# Fitting a nanobody to the helical face of ThsB

How do you grip a surface where greasy and aromatic side chains sit among charged ones? A binder has to cover the former without stranding the latter. That is the problem posed by our target, the bacterial Thoeris protein ThsB, which contains a TIR-like domain. Every structure and binding effect here is inferred by computation, not observed.

Target sequence: MAYKNKVYVSMDADNDLRYYYLMKAWKQSDYTSFNFYDAHDINNIYDKSEASIKAGLQERFRKTKVFVLLVGEHTKYMYKYVRWEIEQAIKRKIPCIVVNLNGKRSEDQNRCPALMRDNLAVHISFNAKILQYALENWPEFDEKCRKEGKTGAYYYKENVYEKLGMY

Starting nanobody: QVQLQESGGGLVQAGGSLRLSCVASGRISRKTLWVWFRQAPGKERKFVAAIYEGLTNYAESVKGRFTISRDNAKNTVHLQMNSLKPEDTAVYYCHSKDTDTDDEYWGKGTQVTVSS

In silico complex, binder last:
């Protein structure tokens, strides 16, 4: 089943934007048909104030069903927009998926921003198959966790990756 | 106006190799995303490989067997395909997107047929 809900992607645009463009290439295949918000267009608009940019991003958050954070070497230091975006996702109780750009399949305590480390989220590697799997399955699990008062970092067992052809 | 032309397809036995090339006519920005897709008859188009500013990414089904590379001097992107399998049989399409202008281009495709 193709995932059709709006996905907000947050990343360190200074260092990790090229990974976002690789993810956009995935959209043109039969296993990734969801709409990513194009966060780089907002980040590339000259002469807009921080307040104006954040107002536009708040409208995107209003429509967002899943929040995806790309975690690279410097993501935790990006407090102007990335930290604010994480705060928005947490406040709105949006299901969060963390994608480790170094390929780690569980929480990276060194690289993951502190606000996200304390938050209910699933942590996955940078791969189209596991991202599609998480988009399809994590929101329901997130809802169950919240009803049960559970929080913190989650990850998929190795057999999930193996069933997706990832060894 | 940029036009993309694929070449290097053909018939090959399983276990063999092919090298696809995609040549762009006209100027191509260094901030261009290059993607190879493939489409088998009656199937949806599938992502194969991409390259952007030196960073590469591969579909799991081809990882370790295929290599994408870019020759900026010749406005050319290559797909080296090793250890070919019958399931790799498809029309392979080259796609480019300029990330500054959002201009996109598609080639007409080149047939790859892998016999058992």

Numbering runs sequentially along each chain, without an antibody scheme. The binder's CDR loops and framework face the target's helical stretch from Arg18 to Gln28 and some nearby loops. Each candidate is built on the best design so far, the incumbent, and compared with it.

## L55I/T56S

In the binder's CDR2, Leu55 rests on target Arg18, Tyr19 and Leu22, while Thr56 grazes Leu22. Does the L55I/T56S candidate bind more tightly than the incumbent?

Prediction: No, less tightly. No reliable bound arrangement emerges. Isoleucine branches nearer the backbone and may fit poorly, but either substitution could be responsible.

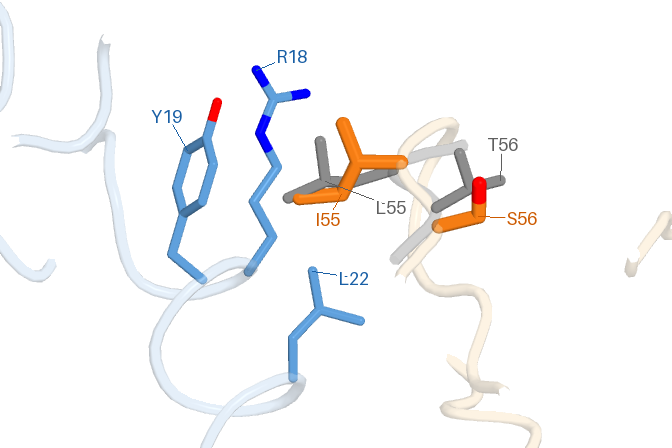
L55I/T56S beside target Arg18, Tyr19 and Leu22, with old side chains gray, new ones orange and target residues blue. Throughout, dashed lines are the polar contacts of just the one model drawn; the description keeps to bonds found in a majority of the models.

## N57H

Binder Asn57, in CDR2, touches target Leu22 and hydrogen-bonds to Trp26. If we swap in histidine, does the hold change?

Prediction: Yes, it loosens. The binder's placement becomes uncertain. A bulkier ring may be unable to reproduce the small amide's hydrogen-bond geometry.

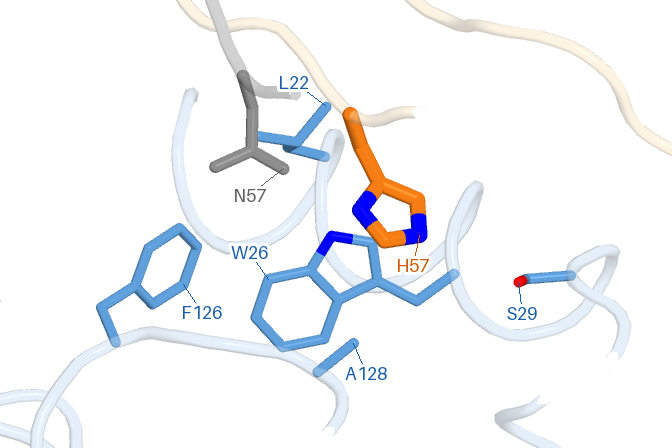
N57H near target Leu22, Trp26 and Phe126.

## Y52I

Binder Tyr52, also in CDR2, lies against target Arg18 and Tyr21. Would dropping Y52I from the panel mean missing a better binder?

Prediction: Yes, it binds better, and it becomes the incumbent. Ile52 keeps both contacts and adds target Leu22. Elsewhere, binder Lys97 meets target Tyr21, the Thr99 backbone hydrogen-bonds to that tyrosine, and binder Glu104 bonds to target Gln28. A compact hydrophobe probably lets the neighboring loops settle closer.

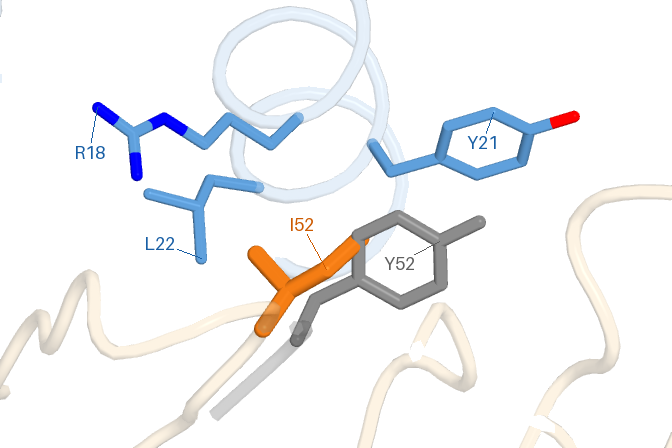
Y52I among target Arg18, Tyr21 and Leu22.

## D102G

In the binder's CDR3, Asp102 hydrogen-bonds to target Tyr21. Would D102G bind less well than the incumbent?

Prediction: Yes, less well. Gly102 makes no lasting contact with the target. Removing the side chain costs the bond and may also make the loop floppier.

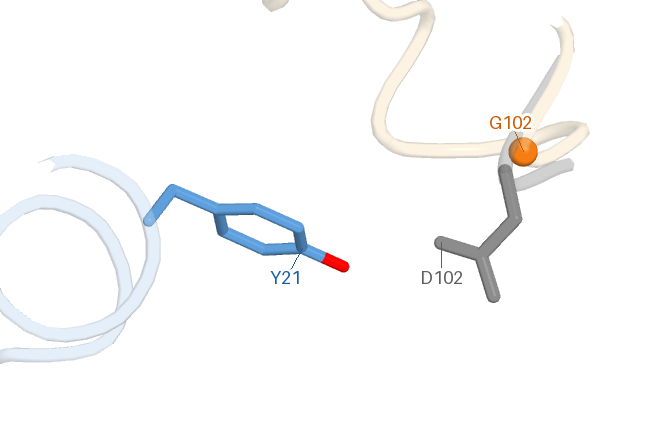
D102G beside target Tyr21.

## L55H

Binder Leu55 covers target Arg18, Tyr19 and Leu22. Does histidine here give tighter binding?

Prediction: No, far weaker binding. The complex has no dependable geometry. A flat, polar ring is probably a poor partner for the carbon-rich parts of these three side chains.

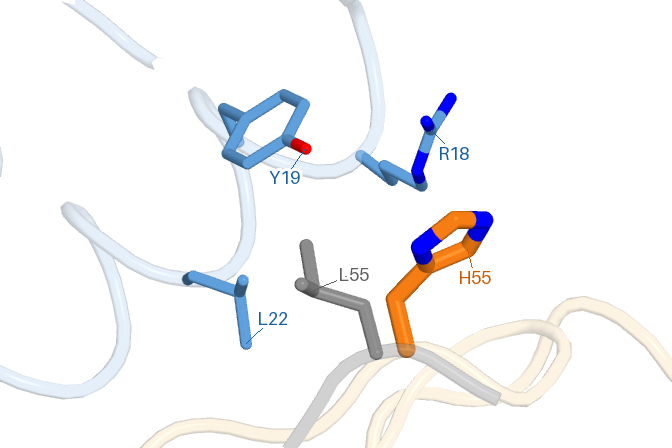
L55H with target Arg18, Tyr19 and Leu22.

## D102K

D102K reverses the charge of binder Asp102, the hydrogen-bond partner of target Tyr21. Does the binder hold on any differently?

Prediction: Not really, so the incumbent stays. Lys102 also bonds to Tyr21, while binder Glu44 comes near the like-charged target Asp30. A tyrosine hydroxyl can donate or accept, so having a polar partner may matter more than its charge.

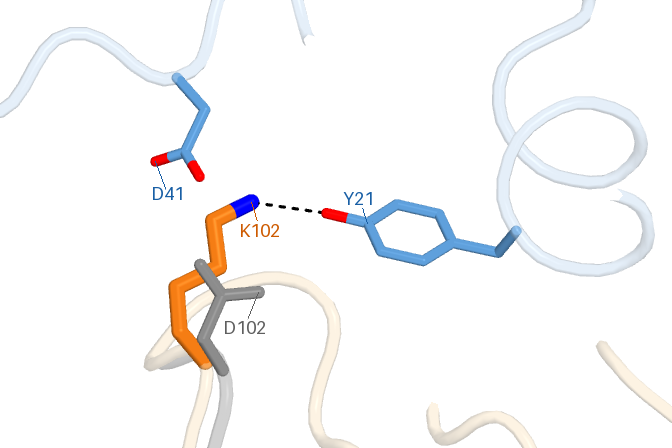
D102K near target Tyr21 and Asp41.

## L55A

L55A trims binder Leu55, which reaches target Arg18, Tyr19 and Leu22, to a methyl group. Would we miss a better binder by skipping it?

Prediction: No, binding declines sharply. No convincing complex forms in the model. Alanine is nonpolar but presumably too short to span the patch.

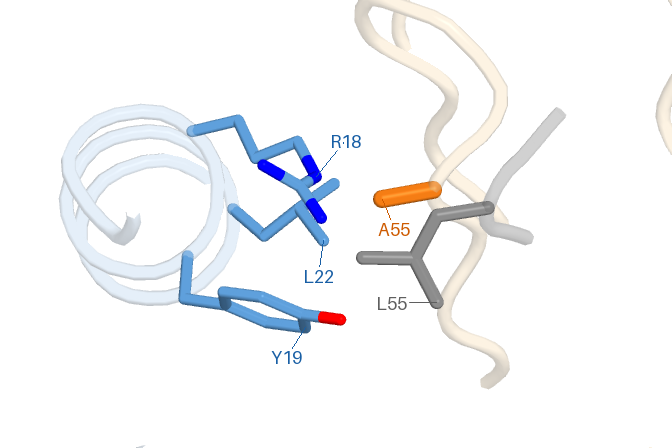
L55A facing target Arg18, Tyr19 and Leu22.

## I52T/T99F

Binder Ile52 contacts target Arg18, Tyr21 and Leu22. Thr99, in CDR3, leans on Tyr21 and bonds to it through the backbone. Would I52T/T99F bind less well?

Prediction: Yes, less well. Thr52 keeps only Arg18, while Phe99 touches target Leu17, Arg18 and Tyr21. Binder Phe37 gains target Ala25, but backbone hydrogen bonds disappear between binder Arg45 and target Asp30, and between binder Glu53 and target Arg18. The binder seems to shift, and we cannot say which substitution moves it.

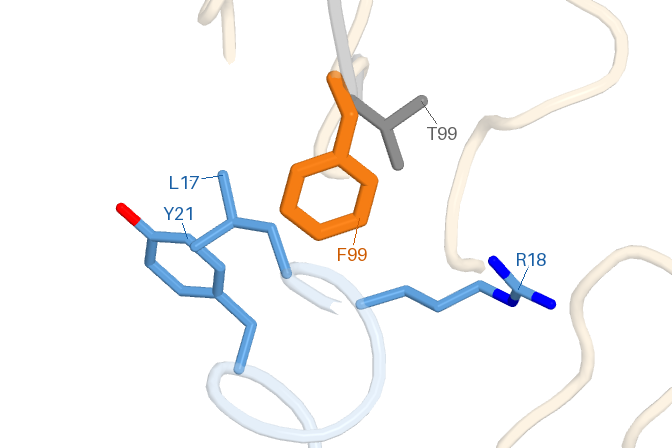
T99F near target Leu17, Arg18 and Tyr21, with the old binder laid onto the new pose.

## T99G

T99G removes the side chain that binder Thr99 sets against target Tyr21. Does this candidate bind more tightly?

Prediction: No, much less tightly. Its position on the target is unresolved. Glycine keeps the backbone atoms needed for hydrogen bonding, so lost packing or extra flexibility is the likelier cause.

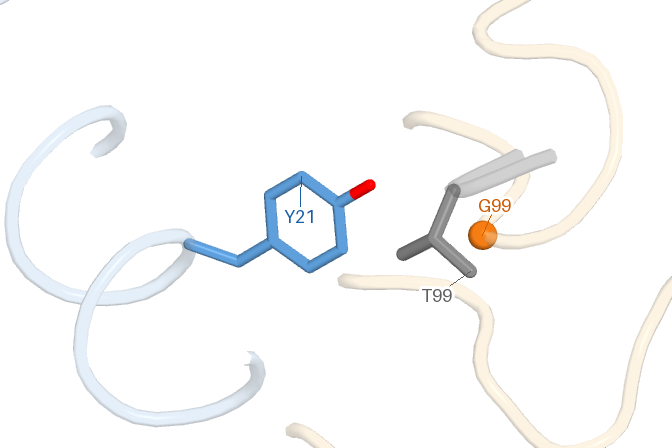
T99G next to target Tyr21.

## L33F/D102E

Binder Leu33, in CDR1, touches target Tyr21, and binder Asp102 hydrogen-bonds to the same residue. If both grow, as in L33F/D102E, does the grip change?

Prediction: Yes, it weakens greatly, leaving no trustworthy docking. Since position 102 tolerates the longer lysine, crowding by Phe33 is the stronger suspect, though it is not tested alone.

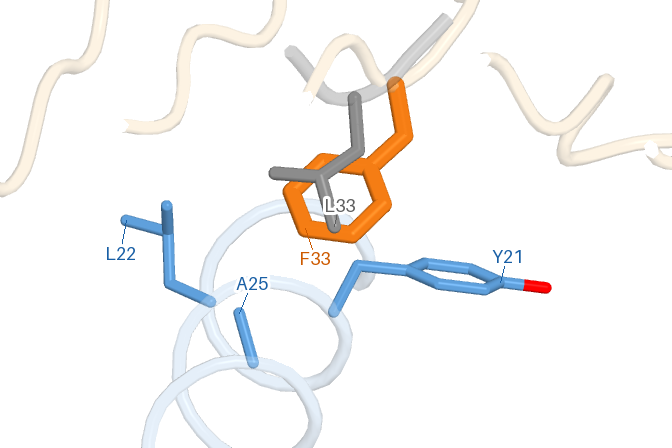
L33F near target Tyr21, Leu22 and Ala25.

## I52F

Binder Ile52 sits among target Arg18, Tyr21 and Leu22. Would leaving out I52F cost us a better binder?

Prediction: No, binding falls steeply, and the placement is unreliable. A rigid ring may fit less well than isoleucine. Yet the starting design accommodates tyrosine here, so bulk alone does not explain a loss this large.

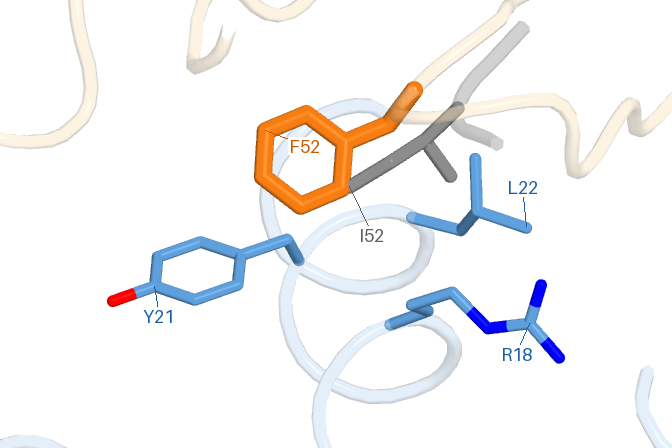
I52F among target Arg18, Tyr21 and Leu22.

## A50W/E104S

Binder Ala50, in CDR2, just brushes target Leu22, and Glu104, in CDR3, hydrogen-bonds to target Gln28. Would A50W/E104S bind less well?

Prediction: Yes, far less well. No clear binding mode survives. Tryptophan may overfill the space and serine may fall short of Gln28, but the two effects cannot be separated.

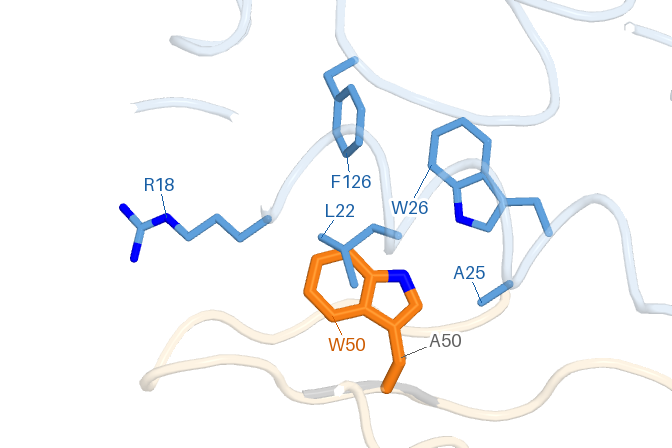
A50W near target Leu22, Ala25 and Trp26, with the variant laid onto the earlier design's pose.

## I52Q

I52Q puts an amide where binder Ile52 meets target Arg18, Tyr21 and Leu22. Is binding tighter?

Prediction: No, it is far weaker, with no settled orientation. Burying an amide probably means giving up water without finding replacement hydrogen bonds.

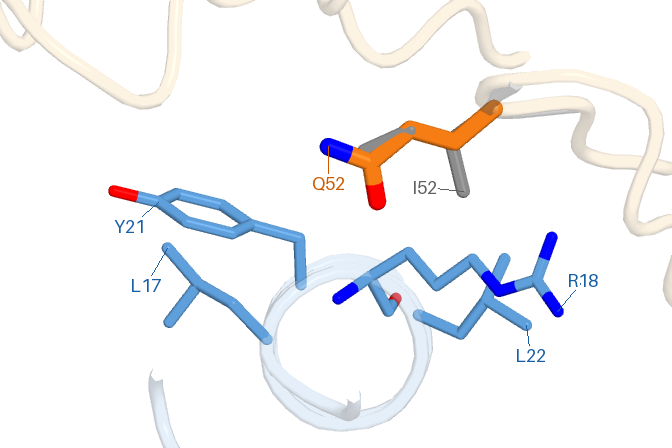
I52Q near target Arg18, Tyr21 and Leu22, with the variant laid onto the earlier design's pose.

## E53S/L55K

Binder Glu53, in CDR2, lies against target Arg18 and bonds to it through the backbone. Binder Leu55 covers Arg18, Tyr19 and Leu22. Does E53S/L55K alter the hold?

Prediction: Yes, much of it is lost, and the model cannot place the binder with confidence. Together the substitutions remove a negative charge and add a positive one beside an arginine, which is plausibly repulsive. Their individual shares are unknown.

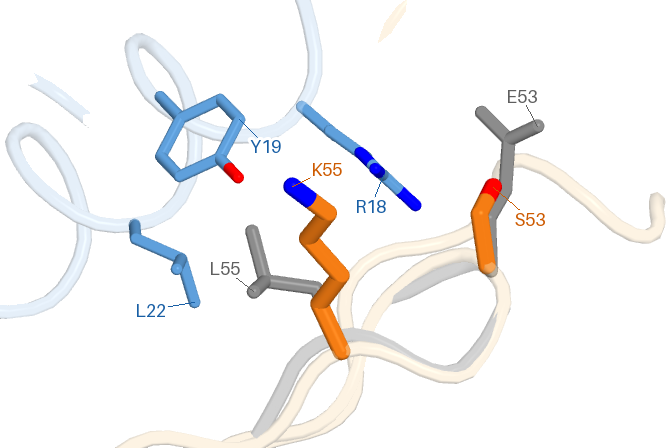
E53S/L55K by target Arg18, Tyr19 and Leu22, with the variant laid onto the earlier design's pose.

## T99V

T99V trades a hydroxyl for a methyl on binder Thr99, which packs against target Tyr21 and bonds to it through the backbone. Would discarding this candidate mean missing a better binder?

Prediction: No, it binds about the same and is not carried forward. Val99 keeps the packing without the backbone bond. Set beside the glycine result, this suggests that a small branched side chain counts for more than the hydroxyl.

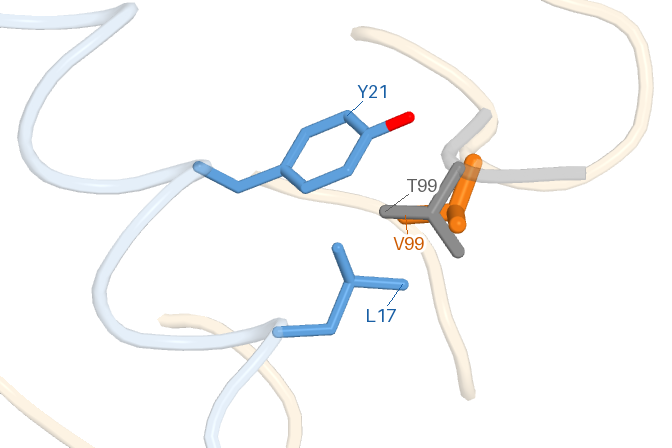
T99V near target Leu17 and Tyr21.

## L55V

L55V shortens binder Leu55, on target Arg18, Tyr19 and Leu22, by one carbon. Would it bind less well?

Prediction: Yes, less well. Val55 still touches all three, but the backbone bond from binder Glu53 to target Arg18 goes. Leucine's reach and shape may hold this loop in register.

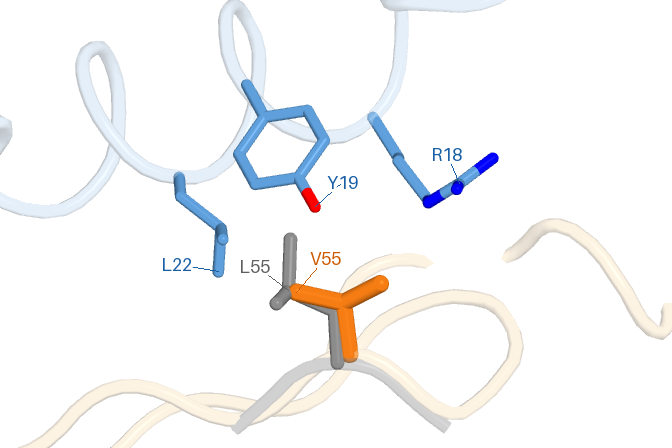
L55V against target Arg18, Tyr19 and Leu22.

## N57D/K97F

Binder Asn57 touches target Leu22 and bonds to Trp26. Lys97, in CDR3, rests on target Tyr21, close to the like-charged Lys24. Does N57D/K97F bind more tightly?

Prediction: Yes, more tightly, and it takes over as the incumbent. Asp57 preserves both contacts, and Phe97 packs against Tyr21 and Lys24, although binder Thr99 loses its backbone bond to Tyr21. Replacing repulsion with packing is an appealing explanation, but aspartate may also be a better acceptor for Trp26. Neither substitution can claim sole credit.

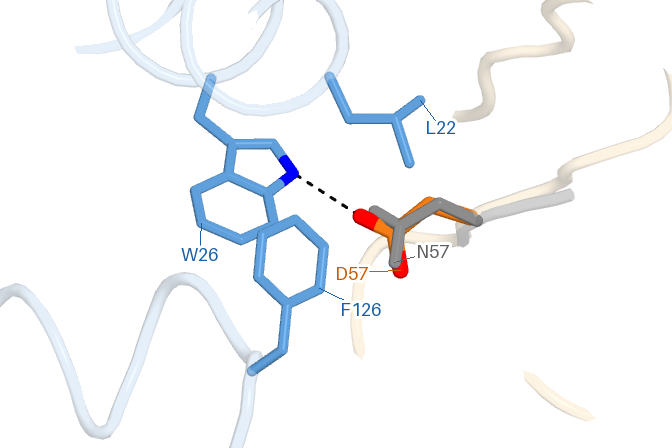
N57D near target Leu22, Trp26 and Phe126.

## H95Y

Binder His95, at the base of CDR3, hydrogen-bonds to target Gln28. With tyrosine there, does the binder hold on any differently?

Prediction: Yes, it holds on better, and H95Y is kept. Tyr95 packs against Gln28, and binder Leu33 gains target Ala25. Neither position 95 nor binder Glu104 now bonds to Gln28, so improved packing apparently outweighs those hydrogen bonds.

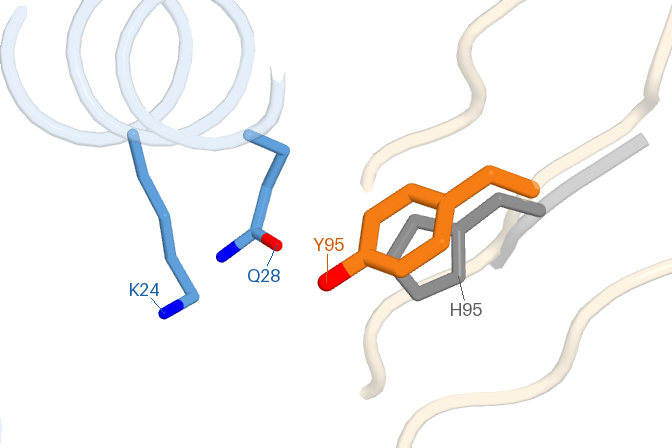
H95Y near target Lys24 and Gln28.

## The resulting design

The best design overall carries Y52I/N57D/H95Y/K97F. It is predicted to bind far better than the starting nanobody, with a confidently modelled interface.

Final sequence: QVQLQESGGGLVQAGGSLRLSCVASGRISRKTLWVWFRQAPGKERKFVAAIIEGLTDYAESVKGRFTISRDNAKNTVHLQMNSLKPEDTAVYYCYSFDTDTDDEYWGKGTQVTVSS

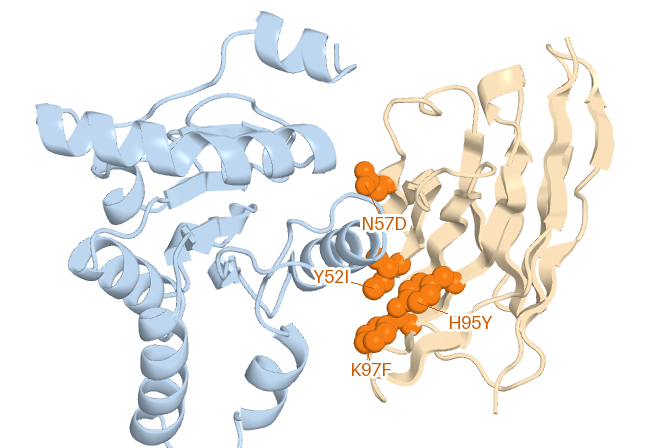
The whole final complex, with the target pale blue, the binder pale orange and side chains that differ from the start as orange spheres.

## What does this target want?

The predictions favor close aliphatic packing around target Arg18, Tyr19, Tyr21 and Leu22, with isoleucine at binder position 52 and leucine at 55. Position 57 suits a small hydrogen-bond acceptor facing target Trp26. In CDR3, they favor tyrosine at 95 against target Gln28, threonine or valine at 99 against Tyr21, and phenylalanine at 97 against Tyr21 and Lys24, the last tested only alongside Asp57. Position 102 accepts either charge.

The binder's framework completes the modelled interface, though it is never varied. Phe37 and Phe47 cover the target from Ala25 to Ser29, Arg45 bonds to the backbone of target Gln28 and Asp30, and Glu60 bonds to target Asn127.

The predictions argue against glutamine or phenylalanine at binder position 52, shorter or polar side chains at 55, histidine at 57 and glycine at 99 or 102. More tentatively, since the evidence comes from paired substitutions, they discourage large rings at 33 and 50 and positive charge beside target Arg18 or Lys24.